Scientist: The target is a polyketide cyclase/dehydrase: MPTESRHLTVSIERPADRVYAYVRDPAHLPEWAAGLAAGIRRERGEWVADSPMGRVLVRFVPVNEYGVLDHDVVLPDGTTTTNPVRVLADGADSEVVFTLRRQPGTTDEAFAADAEAITADLATLKRVLEAD

The starting nanobody, numbered sequentially rather than by an antibody scheme, is: EVQLQASGGGLVQPGGSLRLSCAASGIIPSNYIMSWYRQAPGKQREVVATIYPSGGTKYQDSVEGRFTISRDMAKNTVYLQMNSLKPEDTAVYFCNAISVSTFGVEYWGQGTQVTVSS

A model of the two together, with the target as the first chain:
Amino acid sequence: MPTESRHLTVSIERPADRVYAYVRDPAHLPEWAAGLAAGIRRERGEWVADSPMGRVLVRFVPVNEYGVLDHDVVLPDGTTTTNPVRVLADGADSEVVFTLRRQPGTTDEAFAADAEAITADLATLKRVLEAD
Amino acid sequence: EVQLQASGGGLVQPGGSLRLSCAASGIIPSNYIMSWYRQAPGKQREVVATIYPSGGTKYQDSVEGRFTISRDMAKNTVYLQMNSLKPEDTAVYFCNAISVSTFGVEYWGQGTQVTVSS
């Protein structure tokens, strides 16, 4: 059966190439992703964060011209979660889309709480990018 | 609403045992990173034991071999079996769940007091 998803968005008053360049760089994750606020570093060709999830790896898809910012989070036990993310041009501005997928057995309340957390991160991303 | 209900704390003599329970609602523990944390008076909260979705576990060095984290999927409950308790284990213990889909969004339960006293 298809996985239920919510597509969470934010409009950012900056060109899409600027938003893409910022988000594409994993070094910026602690500035807007609350779960990685403790920091991220490059080790042996991987981006590594010490987080409440443990020591995790963050892997973005290769640099591309299509605004694709999909990335994997790899847990210490090898479990891998993919976050689909897009930056869409909107004239001189941008829209960022984060696709949240419902984990099996998650209640509507828990799914909504996850959505609220991502929405807050997207709001932080907007604030950071628009402050420059 | 996600709720994590920690229970099973109490007063025990050194060398004794306790089993803590974390009853989960709103999530299925095998789909989350489930952990027990503890906080002693005047100290920072620290992770004690973690069980990952795979079933893999990780323990703080000071408790490895004495504590065991486990899940009972029929009861939607995570346990911490604590054996060979020491006065240093005295703390408030907290159950924690982390969503893997959102960069580790955390859910916390209320704490349960464990006191190890000679």

Colleague: All structures and binding effects discussed here are computed predictions, not measurements.

Scientist: How would you describe the impact of Y32S, in CDR1?

Colleague: Strongly negative, most likely. The binder's Y32 only grazes target T106, yet with serine the complex cannot be modelled with confidence. So faint a contact doesn't explain the loss; the ring may support the CDR1 loop itself.

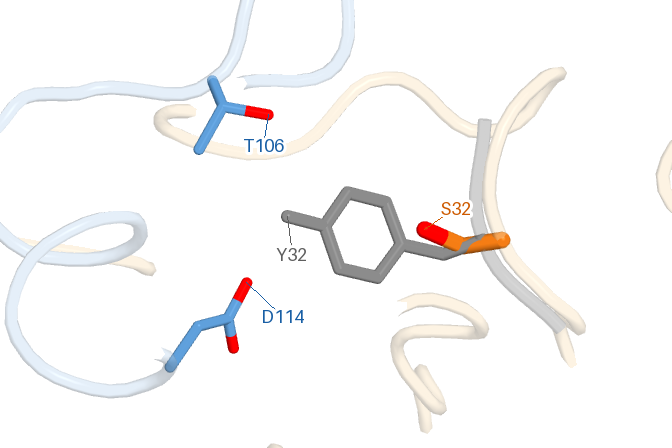
Y32S near target T106 and D114, with the old side chain gray, the new one orange and target residues blue. In every panel, a dashed line is a polar contact in that particular model; the description keeps to bonds found in a majority of the models.

Scientist: Is F103Y, in CDR3, favourable or unfavourable for binding?

Colleague: Favourable, by prediction, so it becomes the parent. The phenylalanine lies against target A33, G35, L36, H71 and V73. Tyrosine keeps all but G35, adds F98 and I118, and hydrogen-bonds to H71. A ring with a polar tip seems to suit this largely hydrophobic pocket with its histidine.

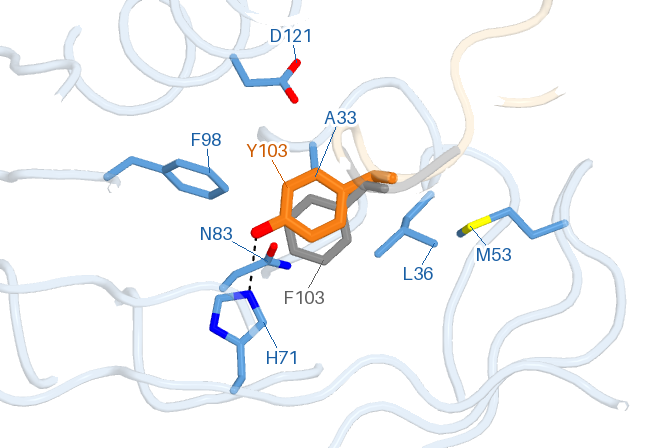
F103Y among target A33, L36, H71 and F98.

Scientist: Does S101G, also in CDR3, make this a weaker binder?

Colleague: Not weaker, just equivalent in the predictions, so the parent stays. Serine and glycine both merely brush target N83, F98, L100 and I118, which suggests this side chain contributes little.

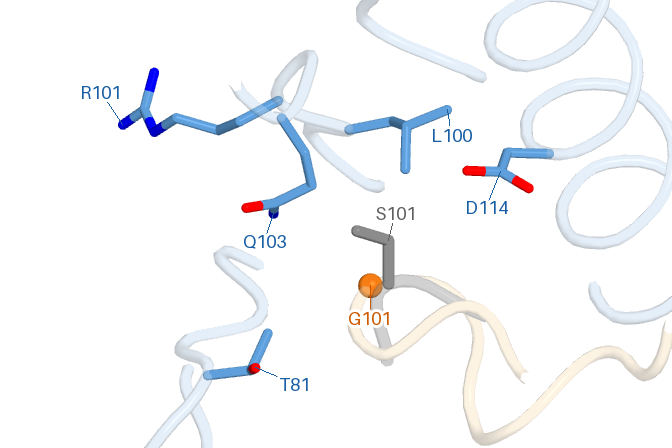
S101G near target T81, L100, Q103 and D114.

Scientist: Does N31T, in CDR1, give the target a stronger partner than the parent?

Colleague: No, an equivalent one is predicted. Asparagine rests on target Q103 and hydrogen-bonds to the P104 backbone, while threonine hardly reaches either. A new hydrogen bond from binder S101 to target Q103 may compensate.

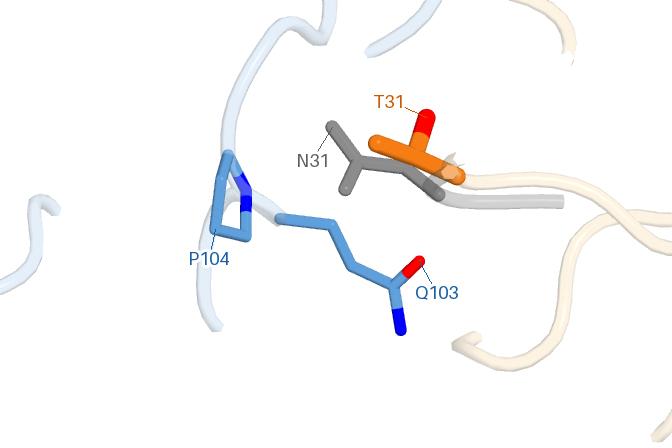
N31T beside target Q103 and P104.

Scientist: Should I prioritize Y32F when choosing binders to make?

Colleague: No particular reason; predicted binding is unchanged. Tyrosine skims target T106 and A110, and phenylalanine only A110. With the ring retained, the hydroxyl appears dispensable.

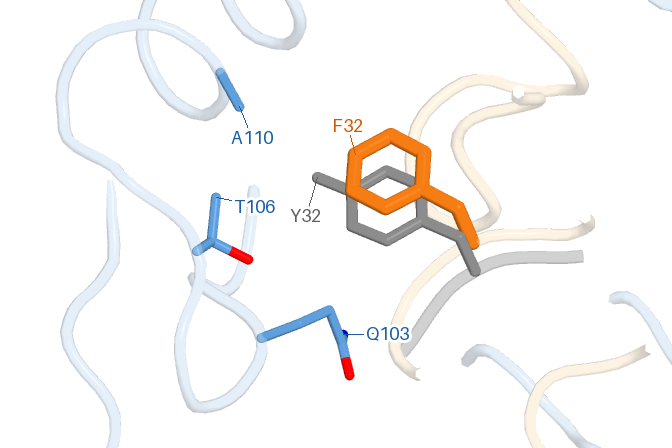
Y32F near target Q103, T106 and A110.

Scientist: Does the I98V variant, in CDR3, hold onto the target as well as before?

Colleague: Yes, and even better in the model, so it joins F103Y in the parent. Valine is one carbon smaller but sits against the same target loop residues, P52 and M53. Elsewhere, binder T102 loses target A117 and binder Y103 loses target V73, so the contacts don't account for the gain.

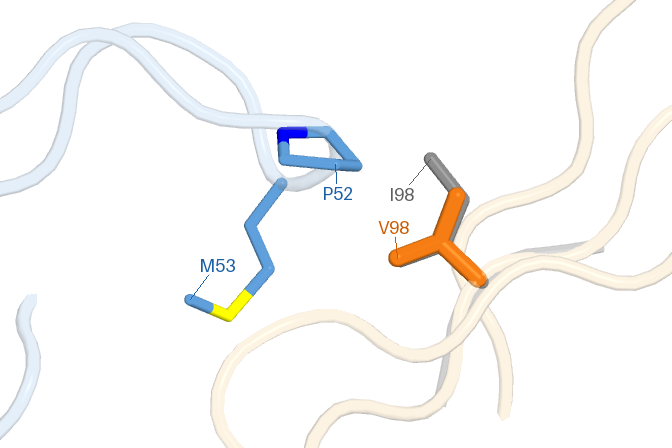
I98V against target P52 and M53.

Scientist: What impact does S54Y, in CDR2, have?

Colleague: Negative, most likely. Serine hydrogen-bonds to target D77 through both backbone and side chain. Tyrosine keeps only the backbone bond and leans on target G78 and T79. The extra packing apparently cannot replace a small hydroxyl placed next to the aspartate.

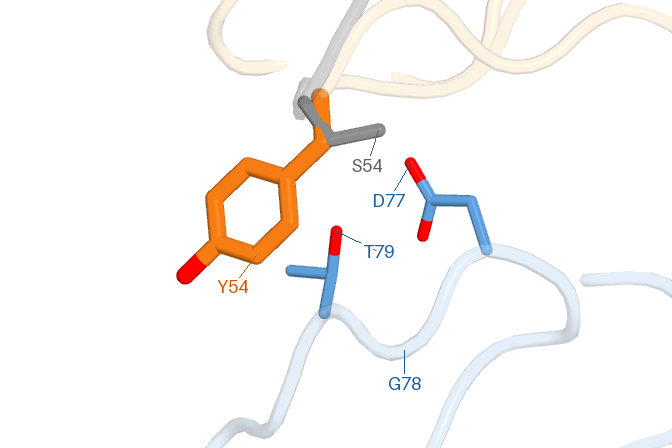
S54Y beside target D77, G78 and T79.

Scientist: Would Y52V, in the same loop, be favourable or unfavourable?

Colleague: Very unfavourable, the prediction says. Tyrosine covers target P76 and D77, whereas valine reaches only D77, and binder S54 loses its backbone bond to that residue. Aromatic rings stack well on proline, and this one may also hold CDR2 in position.

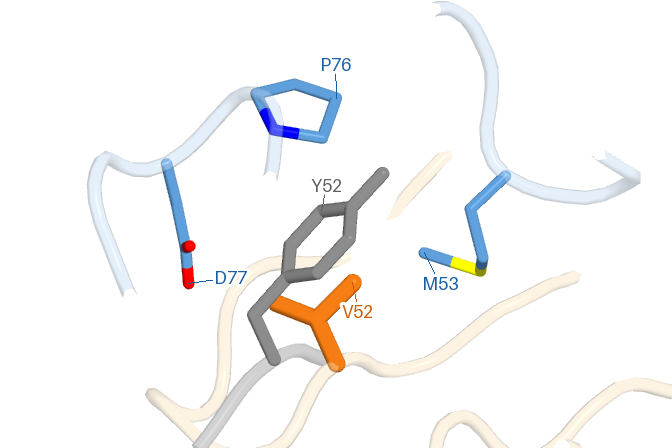
Y52V near target M53, P76 and D77.

Scientist: Does Y103I weaken the binder?

Colleague: Yes, it is expected to bind more weakly. The parent's tyrosine contacts target W32, A33, L36, F98 and I118 and hydrogen-bonds to H71. Isoleucine keeps only L36 of these, settling against G35, M53 and V73. Hydrophobicity alone seems insufficient without the ring's reach and hydroxyl.

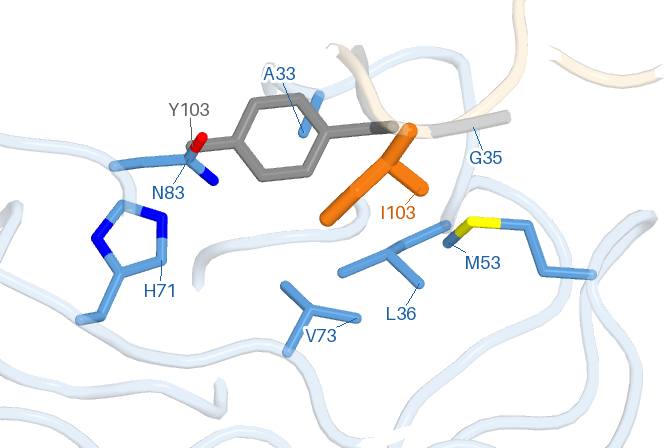
Y103I among target A33, G35, L36, M53, H71 and V73.

Scientist: Would Y32H make a stronger partner for the target?

Colleague: No, an equivalent one, as computed. Tyrosine's light touches on target T106, A110 and D114 give way to no lasting contact. Since histidine and phenylalanine are tolerated but serine is not, I infer that a ring here mainly serves the binder's own structure.

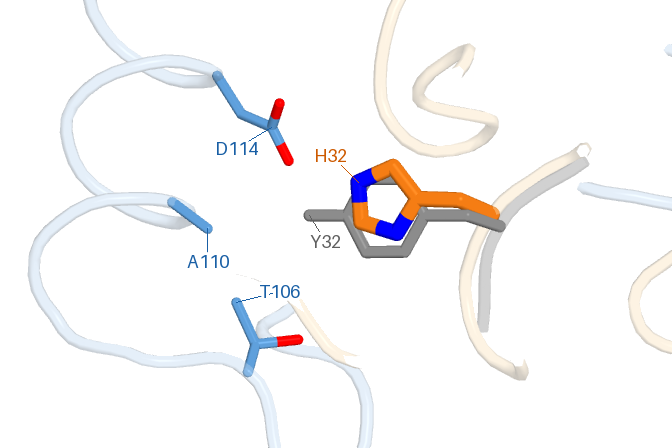
Y32H near target T106, A110 and D114.

Scientist: Is Y32G/Y52K worth prioritizing?

Colleague: No, deprioritize it; predicted binding falls. Glycine has no stable target contact, and lysine gives up P76 and scarcely meets D77, despite their opposite charges. Binder I28 and N31 also lose their hold on target G105 and P104. Both rings go at once, so neither mutation can be singled out.

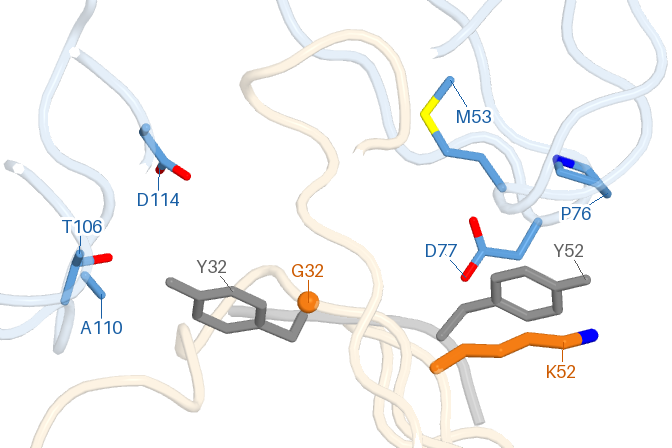
Y32G/Y52K near target P76, D77, T106 and A110.

Scientist: Does G104L, in CDR3, hold on as well as the parent?

Colleague: No, it is modelled to hold on less well. Glycine lies lightly by target P52 and M53, while leucine presses on L36 and V56. Target P52 trades binder V98 and E106 for the framework's Y37 and V47, suggesting that the added bulk shifts how the nanobody sits.

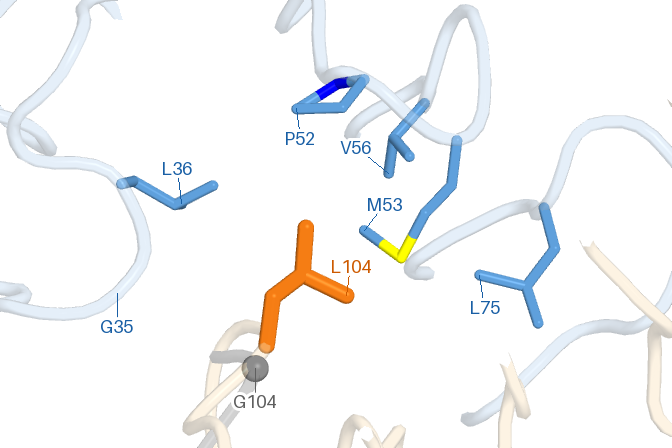
G104L among target L36, P52, M53 and V56.

Scientist: How would you describe the effect of Y52R?

Colleague: Strongly negative, most likely. Arginine still lies along target P76 and D77 and adds a hydrogen bond to the M53 backbone. However, binder V2, N31 and I33 lose target A110, Q103 and L75, respectively. As with valine, the ring's shape may be what is missing, and a positive charge is no evident substitute.

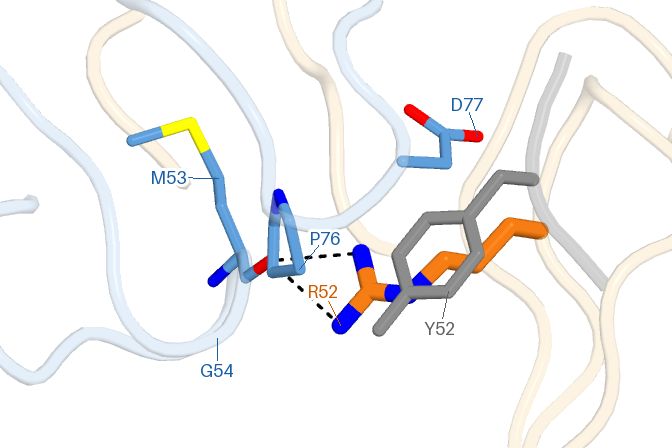
Y52R beside target M53, P76 and D77.

Scientist: Is I28W/S99Y, spanning CDR1 and CDR3, favourable or unfavourable?

Colleague: Very unfavourable, by prediction. Tryptophan rests on target G105 just as isoleucine does. Tyrosine replaces serine's hydrogen bond to target D114 with one to T106, packing against both. Binder G26 loses its bond to target T107, and binder V2 leaves target A110. Crowding is plausible, but either mutation could be responsible.

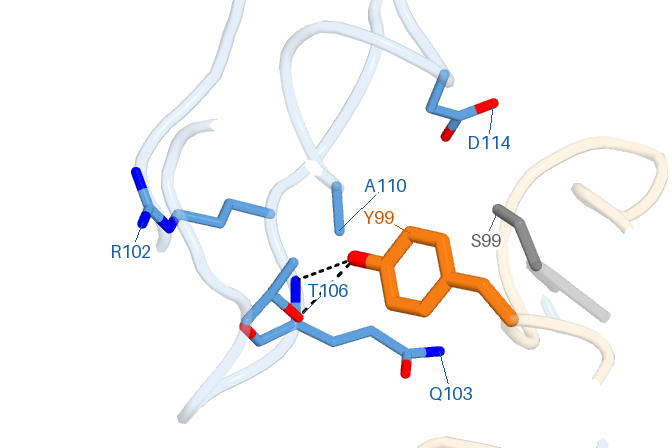
S99Y, from the I28W/S99Y pair, near target T106, A110 and D114.

Scientist: Does N31I/T102G make a weaker binder?

Colleague: Not weaker; stronger, in fact, according to the predictions, and both mutations enter the parent. Isoleucine exchanges asparagine's contacts with target Q103 and P104 for packing on G105 and T106. Glycine gives up threonine's packing on target D114 and I118, while binder S101 settles onto D114. Nonpolar contact in CDR1 or more freedom in CDR3 could help, but neither mutation is tested alone.

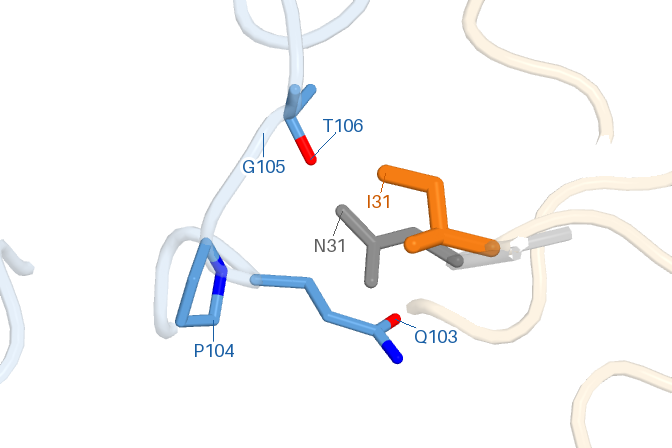
N31I, from the N31I/T102G pair, beside target Q103, P104, G105 and T106.

Scientist: Does V100F, in CDR3, give the target a stronger partner?

Colleague: No, a weaker one is expected. Valine sits on L75 and T81 in the target's strands, and phenylalanine keeps both while adding T79 and Q103. The contacts don't explain the drop, though the ring may fit awkwardly where a compact side chain sits easily.

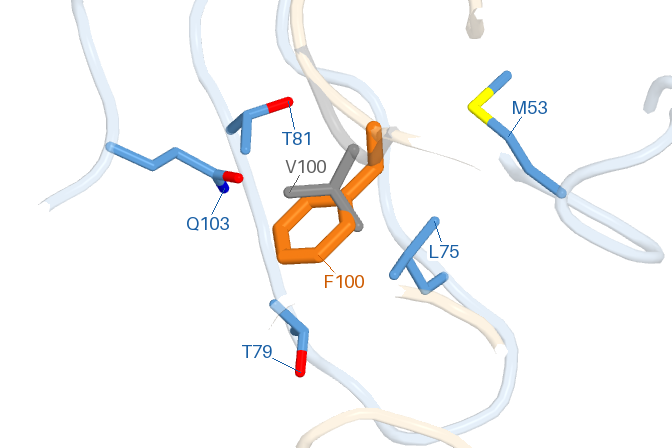
V100F near target L75, T79, T81 and Q103.

Scientist: Should I prioritize G26Y, in CDR1?

Colleague: No, deprioritize it; computed binding falls. Tyrosine preserves glycine's backbone hydrogen bond to target T107 and adds packing on E109, but binder Y103 loses target I118. That loss may matter, or the loop may need a backbone shape that glycine adopts more readily.

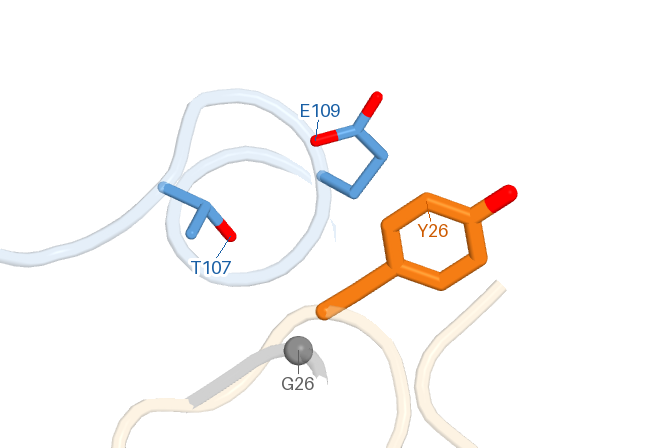
G26Y beside target T107 and E109.

Scientist: Which design comes out best overall?

Colleague: N31I/I98V/T102G/F103Y, which has a confidently modelled interface and is predicted to bind far better than the start. Its sequence is: EVQLQASGGGLVQPGGSLRLSCAASGIIPSIYIMSWYRQAPGKQREVVATIYPSGGTKYQDSVEGRFTISRDMAKNTVYLQMNSLKPEDTAVYFCNAVSVSGYGVEYWGQGTQVTVSS

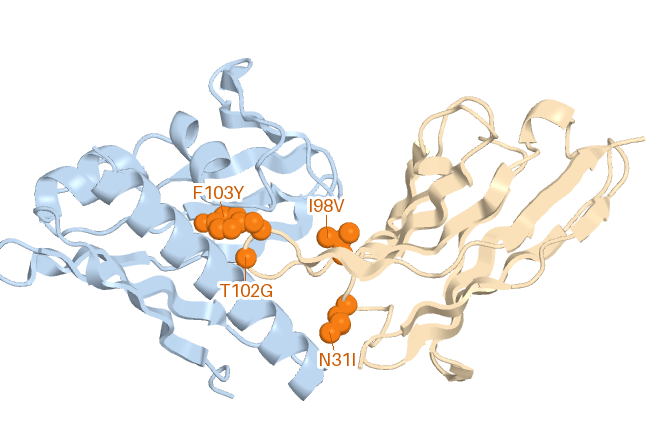
The whole final complex, with the target pale blue, the binder pale orange and side chains that differ from the start as orange spheres.

Scientist: What does this target want from a binder?

Colleague: The predictions favor tyrosine at binder position 103, filling the pocket around target L36, F98 and I118 and hydrogen-bonding to H71. They favor compact CDR3 residues around it: V98 on target P52 and M53, V100 on target L75 and T81, and glycine at 104. Binder S99 supplies a hydrogen bond to target D114.

In CDR2, they favor Y52 over target P76 and D77, with S54 bonding to that aspartate. In CDR1, they favor G26 by target T107, a ring at binder position 32, and I31 on target G105 and T106, though that isoleucine is supported only together with the binder's G102.

They disfavor removing the rings at binder positions 32, 52 and 103, or adding bulk at 26, 54, 100 and 104, or at 28 and 99 together. Larger side chains often gain contacts here while predicted binding still declines.